# Nanobody substitutions against a death-on-curing family toxin

The target is a type II toxin-antitoxin system death-on-curing family toxin from Halobacteria.

Target sequence: MESVLQYVSEGFFGEVPETVHEKAVHLMRLLVADHPFVDGNKRTALRTVVVFYMLNGYLFDYGDEIRALLHRFATDEAAVDIQTAVIYFRACARRN

Starting nanobody, numbered sequentially along the chain: EVQLVESGGGLVQAGGSLRLSCVASGIDVSDSLMAWYRQPPGNERDWVATIVDGYTAYADSVKGRFTVSRDNAKNTLYLQMNSLEPEDTATYYCWDDTGGIWGQGTLVTVSS

Predicted starting complex, target first:
């Protein structure tokens, strides 16, 4: 967990800065896609994203659509439109 | 079946304290992401506090006054509310991520 959080926080080789929402979507993608057959992996990924948002001053107040997104990351990652996922995450994230 | 039962609400004068309880069954509180929300009269439900693993977070309006905690042996989530203000008047709800459900709520009324 720490290594993945550190990676996401620093961005890809320090090039283009990503928003917190872009980082959160990439974090979820990495956690789900790395271990698609591990029981409870989707729940762990979701909770990790919640913690990531908390550390950045946000509540991640997701709705039912998150379940479908997690499923698609686990089963058909290439079909997930990352920009649409970022828009959804931003809509669910509230500054606390 | 997951059930959440809130209690501990009541009428309290401004500056007072209350502790809310949320007794859970069908889940293990220690393994859950849990939160408190509140719904002021005539308004939408607002987030209050979240606890997950060793991490807690609070809405700015309650930070420093409210503390979320849990007792794993009793399978219970708590919200300690200190220095209550009339703006804290609301029905308070417990929520967990495993079942994705809400409790029935407990009413807190803070009089000036």
């Amino acid at each position: 967990m720490e290594s993945v959080l550190q990676y996401v926080s620093e961005g890809f080789f320090g090039e283009v800065p990503e928003t917190v929402h872009e980082k959160a979507v990439h974090l979820m993608r990495l956690l789900v896609a790395d271990h698609p057959f591990v029981d409870g992996n989707k729940r762990t990924a979701l909770r990790t994203v919640v913690v990531f948002y908390m550390l950045n001053g946000y509540l991640f107040d997701y709705g039912d659509e998150i379940r479908a997104l997690l499923h698609r990351f686990a089963t058909d990652e290439a079909a997930v439109d990352i920009q649409t996922a970022v828009i959804y995450f931003r809509a669910c994230a509230r500054r606390n | 079946e997951v059930q959440l039962v809130e209690s501990g609400g009541g009428l309290v004068q401004a500056g007072g304290s209350l502790r809310l309880s949320c007794v859970a069954s069908g889940i293990d509180v220690s393994d859950s992401l849990m939160a408190w929300y509140r719904q002021p009269p005539g308004n939408e439900r607002d987030w209050v506090a979240t606890i997950v693993d060793g991490y807690t977070a609070y809405a700015d309006s309650v930070k420093g006054r409210f503390t979320v905690s849990r007792d794993n042996a009793k399978n219970t989530l708590y919200l300690q509310m200190n220095s209550l203000e009339p703006e804290d008047t609301a029905t308070y709800y417990c929520w967990d991520d495993t079942g994705g459900i809400w409790g029935q709520g407990t009413l807190v009324t803070v009089s000036s």

Every structure and effect described here is computed rather than measured.

## L33R

Problem: The binder's Leu33, in CDR1, rests against target Arg47 and Val50. Does L33R weaken the predicted interaction?

Solution: Yes, it weakens it, and the starting design remains the incumbent. The mutant has no reliable pose. A long cation probably suits neither hydrophobic Val50 nor positive Arg47.

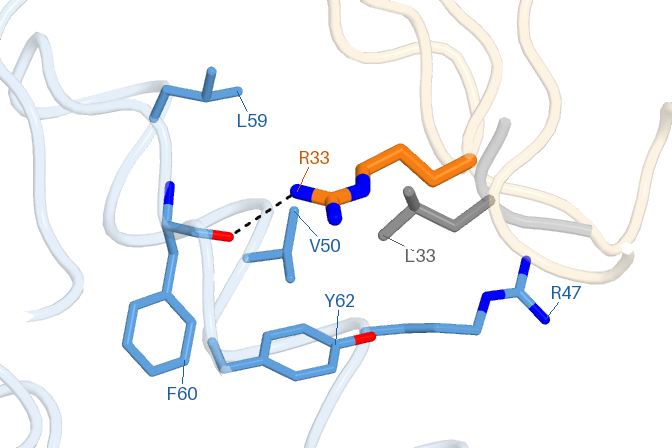
L33R near target Arg47, Val50 and Tyr62, with the old side chain gray, the new one orange and target residues blue. These views use one predicted model apiece and draw its polar contacts as dashes; the discussion ignores those that don't recur across predictions.

## S32E

Problem: The binder's Ser32, in CDR1, only grazes target Arg47. Is S32E a predicted upgrade over the incumbent?

Solution: No, it is a sideways move and is not kept. Glu32 forms salt bridges with target Arg43 and Arg47, and other polar contacts appear, but binder Asp97 and Thr98 lose their bonds to Arg47. Gains and losses may cancel.

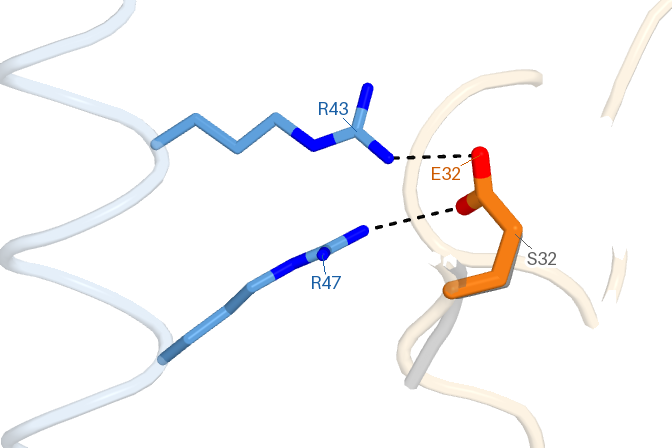
S32E beside target Arg43 and Arg47.

## D31R/L33E/V52L

Problem: Binder Asp31 makes a backbone hydrogen bond to target Arg47. Binder Leu33 contacts Arg47 and Val50, while Val52, in CDR2, meets target Val51 and Met54. Is D31R/L33E/V52L bad news for binding?

Solution: Yes, predicted binding suffers, and no dependable pose emerges. A cation near Arg47 or a carboxylate against Val50 could be responsible, but the three substitutions cannot be separated.

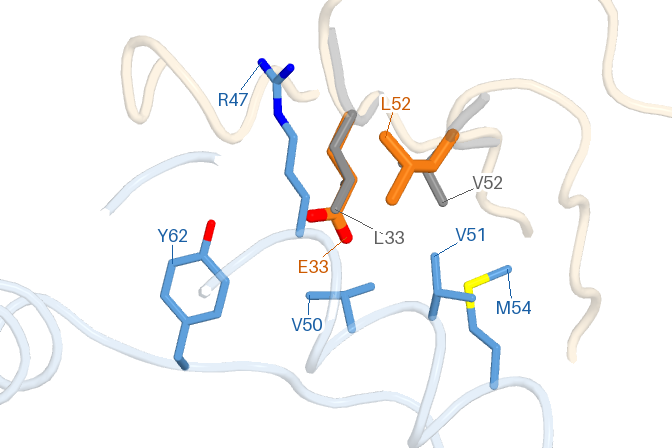
L33E and V52L laid onto the incumbent's pose, near target Arg47, Val50, Val51 and Met54.

## S32G/W95G/D97V

Problem: Binder Ser32 and Trp95 brush target Arg47 and Tyr62, respectively. Binder Asp97, in CDR3, has a salt bridge to Arg47 and a backbone hydrogen bond to target Arg67. Is S32G/W95G/D97V predicted to bind more strongly than the incumbent, or more weakly?

Solution: More weakly, and its placement is uncertain. Removing the large tryptophan may undermine CDR3, though any of the substitutions could contribute.

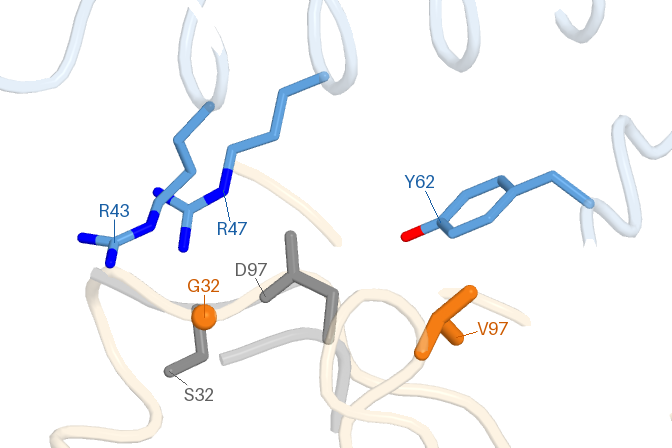
D97V and S32G laid onto the incumbent's pose, near target Arg43, Arg47 and Tyr62.

## S32R

Problem: Binder Ser32 sits at the edge of target Arg47. Does S32R weaken the modelled interaction?

Solution: Yes, it does, leaving no trustworthy pose. Glutamate is tolerated here, so repulsion from target Arg43 and Arg47 is a likelier explanation than length alone.

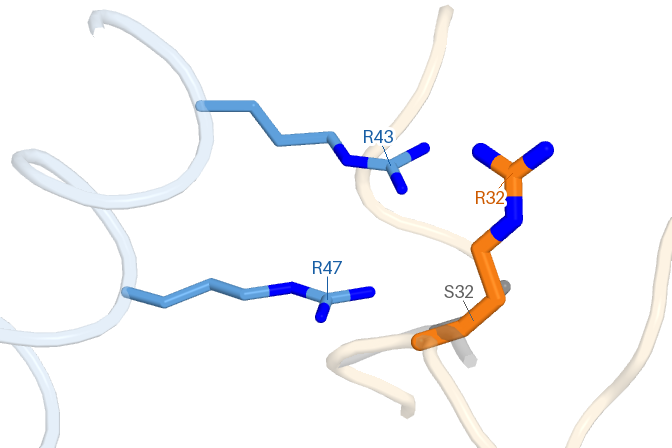
S32R beside target Arg43 and Arg47.

## S32L/T56S/D97E

Problem: Binder Ser32 and Thr56, the latter in CDR2, lightly touch target Arg47 and Met54, respectively. Binder Asp97 bonds to Arg47 and Arg67. Is S32L/T56S/D97E an upgrade?

Solution: No, it is a predicted downgrade without a settled pose. Keeping a negative charge at binder position 97 is not enough to preserve binding in this combination, and the cause of the loss is unresolved.

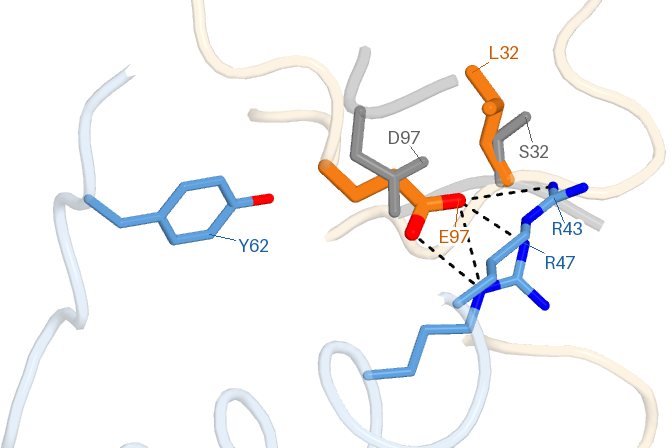
D97E and S32L near target Arg43, Arg47 and Tyr62.

## D31S/L33F/Y58I

Problem: Binder Asp31 hydrogen-bonds to target Arg47 through the backbone, and binder Leu33 lies against Arg47 and Val50. Binder Tyr58, in CDR2, skims target Asn96. Does D31S/L33F/Y58I spell trouble for binding?

Solution: Yes, expected binding falls, and the mutant cannot be placed reliably. Phenylalanine may be too bulky for leucine's space, although its partners could also matter.

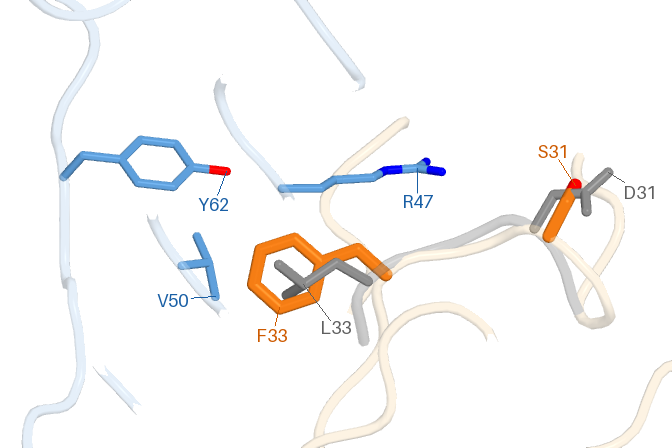
L33F and D31S near target Arg47, Val50 and Tyr62.

## D97G

Problem: Binder Asp97 pairs its charge with target Arg47 and makes a backbone hydrogen bond to target Arg67. Which better describes D97G: a stronger binder than the incumbent, or a weaker one?

Solution: A far stronger binder by prediction, and it becomes the incumbent. The Gly97 backbone hydrogen-bonds to target Tyr62. Binder Thr98 loses its hydrogen bond to Arg47, but binder Asp31 and Asp53 now form salt bridges with that arginine, and Asp31 gains a backbone bond to target Arg43. Glycine probably lets CDR3 settle closer while other acids take over Arg47.

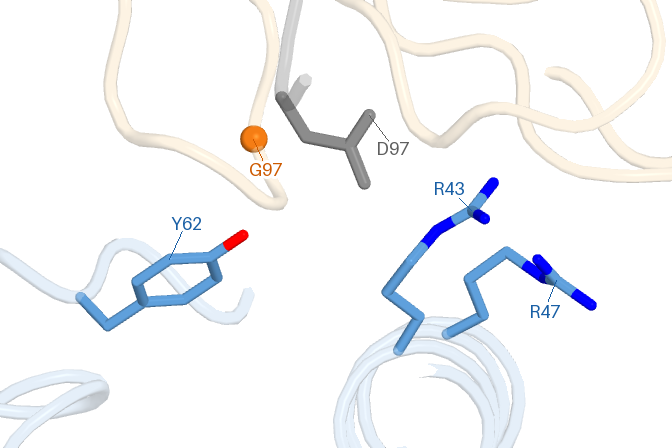
D97G near target Arg43, Arg47 and Tyr62.

## D53F

Problem: Binder Asp53, in CDR2, now forms a salt bridge with target Arg47. Does D53F weaken the predicted interaction?

Solution: Yes, greatly, and no credible pose remains. Phenylalanine cannot supply the salt bridge, and this design may depend on that acid to balance Arg47.

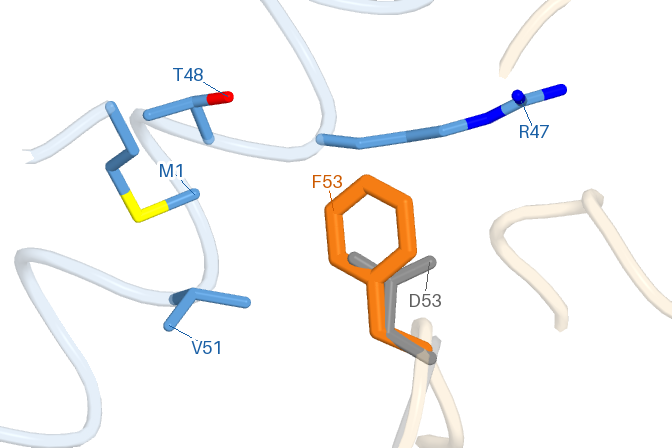
D53F near target Met1, Arg47, Thr48 and Val51.

## D53M

Problem: The incumbent retains the salt bridge from binder Asp53 to target Arg47. Is D53M an upgrade?

Solution: No, it is a computed downgrade, though milder than D53F. Met53 nestles against target Arg47 and Val51, while binder Asp31 loses its backbone bond to target Arg43. The flexible side chain finds packing, which apparently does not repay the lost charge.

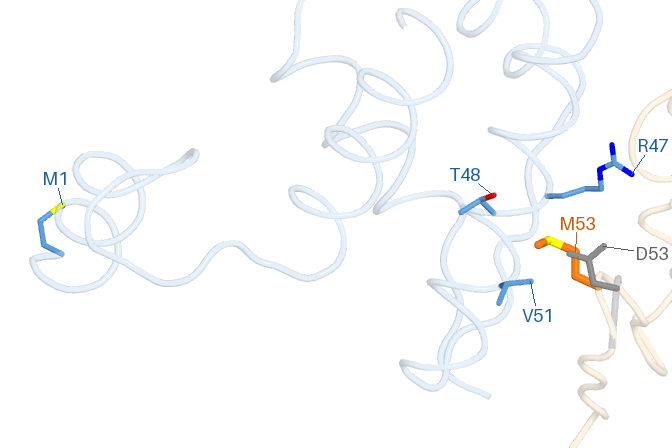
D53M near target Met1, Arg47, Thr48 and Val51.

## L33F/G99Q

Problem: Binder Leu33 contacts target Val50, and binder Gly99, in CDR3, just reaches target Arg67. Is L33F/G99Q bad news for binding?

Solution: Yes, predicted binding suffers badly, with no dependable pose. Both mutants carrying Phe33 lose ground, which suggests crowding, but neither isolates it. Replacing glycine could also restrict CDR3.

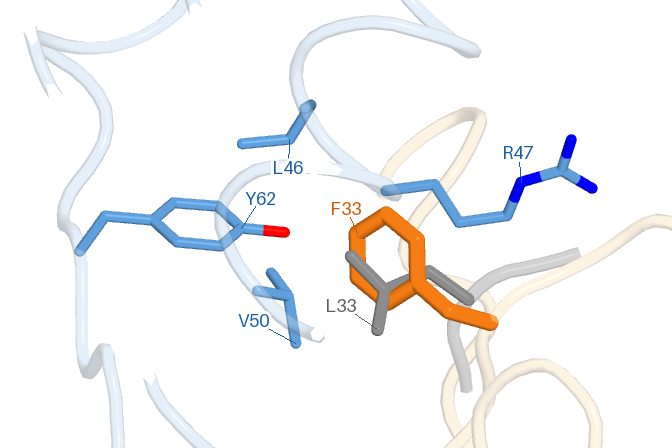
L33F near target Leu46, Arg47, Val50 and Tyr62.

## A57E

Problem: Binder Ala57, in CDR2, makes slight contact with target Met54. Is A57E expected to be a stronger binder than the incumbent, or a weaker one?

Solution: A much weaker one. Glu57 does press against Met54, but gains no charged partner. Shielding a carboxylate from water beside a hydrophobic side chain probably costs more than the added contact returns.

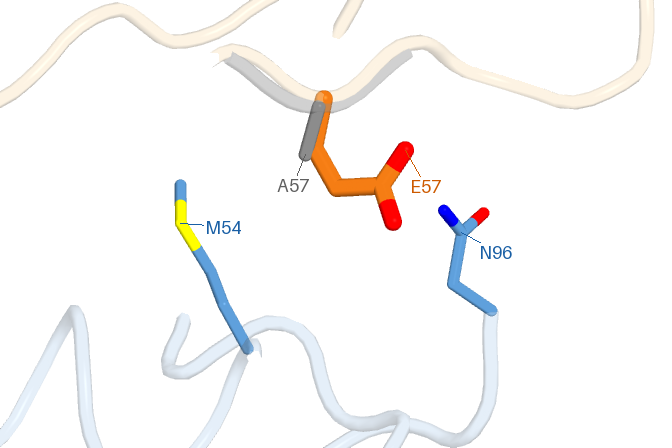
A57E near target Met54 and Asn96.

## L33I/T98D

Problem: Binder Leu33 leans on target Val50. Binder Thr98, in CDR3, lies against target Arg43 and makes a backbone hydrogen bond to target Arg67. Does L33I/T98D weaken the interaction?

Solution: No, the predicted interaction tightens, and this mutant becomes the incumbent. Ile33 packs against target Leu46 and Arg47. Asp98 keeps the backbone bond and adds a salt bridge to Arg43. Both a reshaped hydrophobic contact and a new charge pair plausibly help, but their shares are unknown.

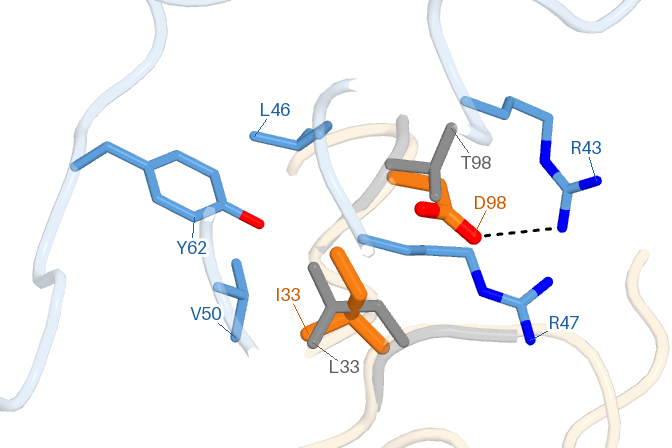
L33I and T98D near target Arg43, Leu46, Arg47 and Val50.

## V29I/S32D/D53Y

Problem: Binder Val29, in CDR1, has no lasting target contact. Binder Ser32 grazes target Arg43 and Arg47, and binder Asp53 forms a salt bridge with Arg47. Is V29I/S32D/D53Y an upgrade?

Solution: Yes, it is a predicted upgrade, and all three substitutions carry forward. Ile29 still makes no steady contact, Asp32 bridges both arginines, and Tyr53 lies against target Met1 and Arg47. Binder Asp31 gives up its salt bridges to both arginines, while binder Asp98 gains one to Arg47. Binder Val52 adds packing against target Val50, and Gly97 a backbone bond to target Arg67.

With Asp32 and Asp98 balancing Arg47, position 53 may be free to hold a ring, unlike in D53F. Tyrosine's hydroxyl could also matter, and no substitution earns the credit alone.

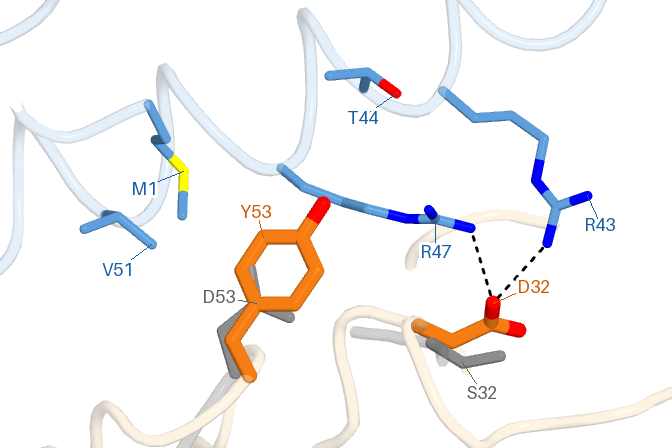
D53Y and S32D near target Met1, Arg43, Arg47 and Val51.

## D32E/G99S/G100R

Problem: Binder Asp32 bridges target Arg43 and Arg47. In CDR3, Gly99 brushes target Arg67, and Gly100 brushes target Asp64 and Arg67. Does D32E/G99S/G100R spell trouble for binding?

Solution: Yes, modelled binding declines, so the incumbent stays. Glu32 pairs only with Arg47, and Ser99 has no stable contact. Arg100 forms a salt bridge with Asp64, hydrogen-bonds to the backbone of target Tyr62 and touches target Gly63. However, binder Tyr37, Thr50 and Tyr58 lose their contacts with target Asp61, Met54 and Asn96, respectively. The local gains may come at the price of shifting the wider interface.

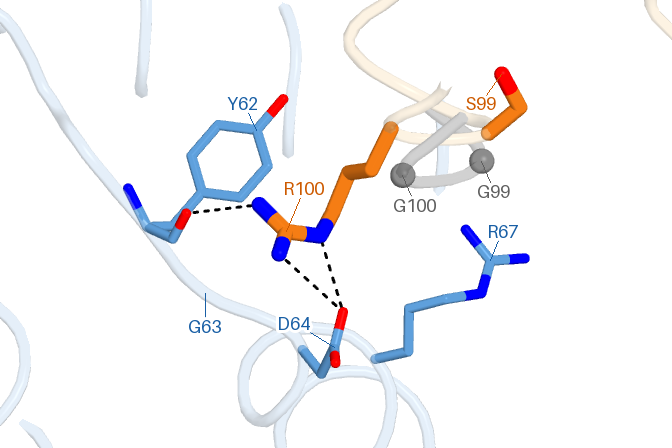
G100R and G99S near target Tyr62, Gly63, Asp64 and Arg67.

## D31E/D32L

Problem: Binder Asp31 makes a backbone hydrogen bond to target Arg47, and binder Asp32 pairs with target Arg43 and Arg47. Which better describes D31E/D32L: a stronger binder than the incumbent, or a weaker one?

Solution: A weaker one by prediction, so it is dropped. Glu31 keeps the backbone bond and adds a salt bridge to Arg47, while Leu32 hardly meets that arginine. The new bridge probably cannot replace an acid that engages both arginines.

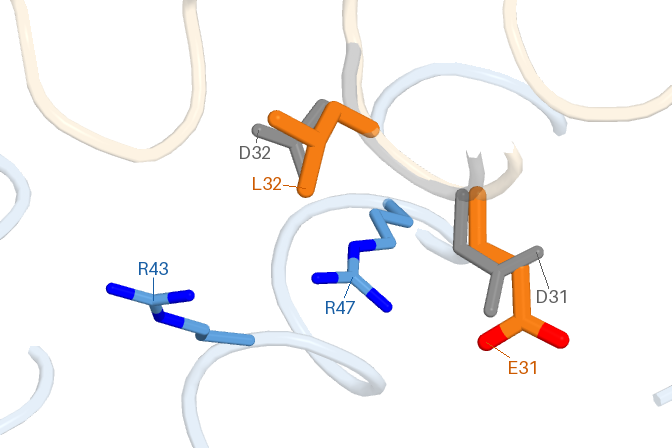
D32L and D31E beside target Arg43 and Arg47.

## The final design and what the target wants

The best design is V29I/S32D/L33I/D53Y/D97G/T98D. It is predicted to bind far better than the starting nanobody, with a confidently modelled interface.

Final sequence: EVQLVESGGGLVQAGGSLRLSCVASGIDISDDIMAWYRQPPGNERDWVATIVYGYTAYADSVKGRFTVSRDNAKNTLYLQMNSLEPEDTATYYCWDGDGGIWGQGTLVTVSS

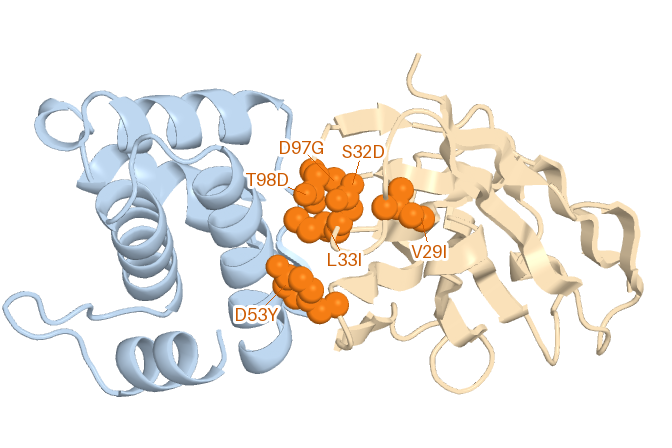
The final complex, with the target pale blue, the binder pale orange and side chains that differ from the start as orange spheres.

The predictions favor acids facing the target's helical Arg43 and Arg47, with aspartates at binder positions 32 and 98 each reaching both. They favor glycine at binder position 97, where the backbone bonds to target Tyr62 and Arg67. Tyrosine at 53 fits alongside those acids, whereas removing Asp53 without them is costly.

The target's helical patch of Leu46, Val50, Val51, Met54 and Leu55 suits uncharged packing partners: binder Ile33, Thr50, Val52, Tyr55 and Ala57. The binder's framework extends the interface, with Tyr37 hydrogen-bonding to target Asp61 and Trp47 resting on target Leu59 and Asn96, though neither is varied here.

The predictions argue against arginine at binder positions 32 and 33 and glutamate at 57. Less certainly, they disfavor phenylalanine at 33 and replacing the glycines at 99 and 100. A new salt bridge is best judged together with the contacts it displaces.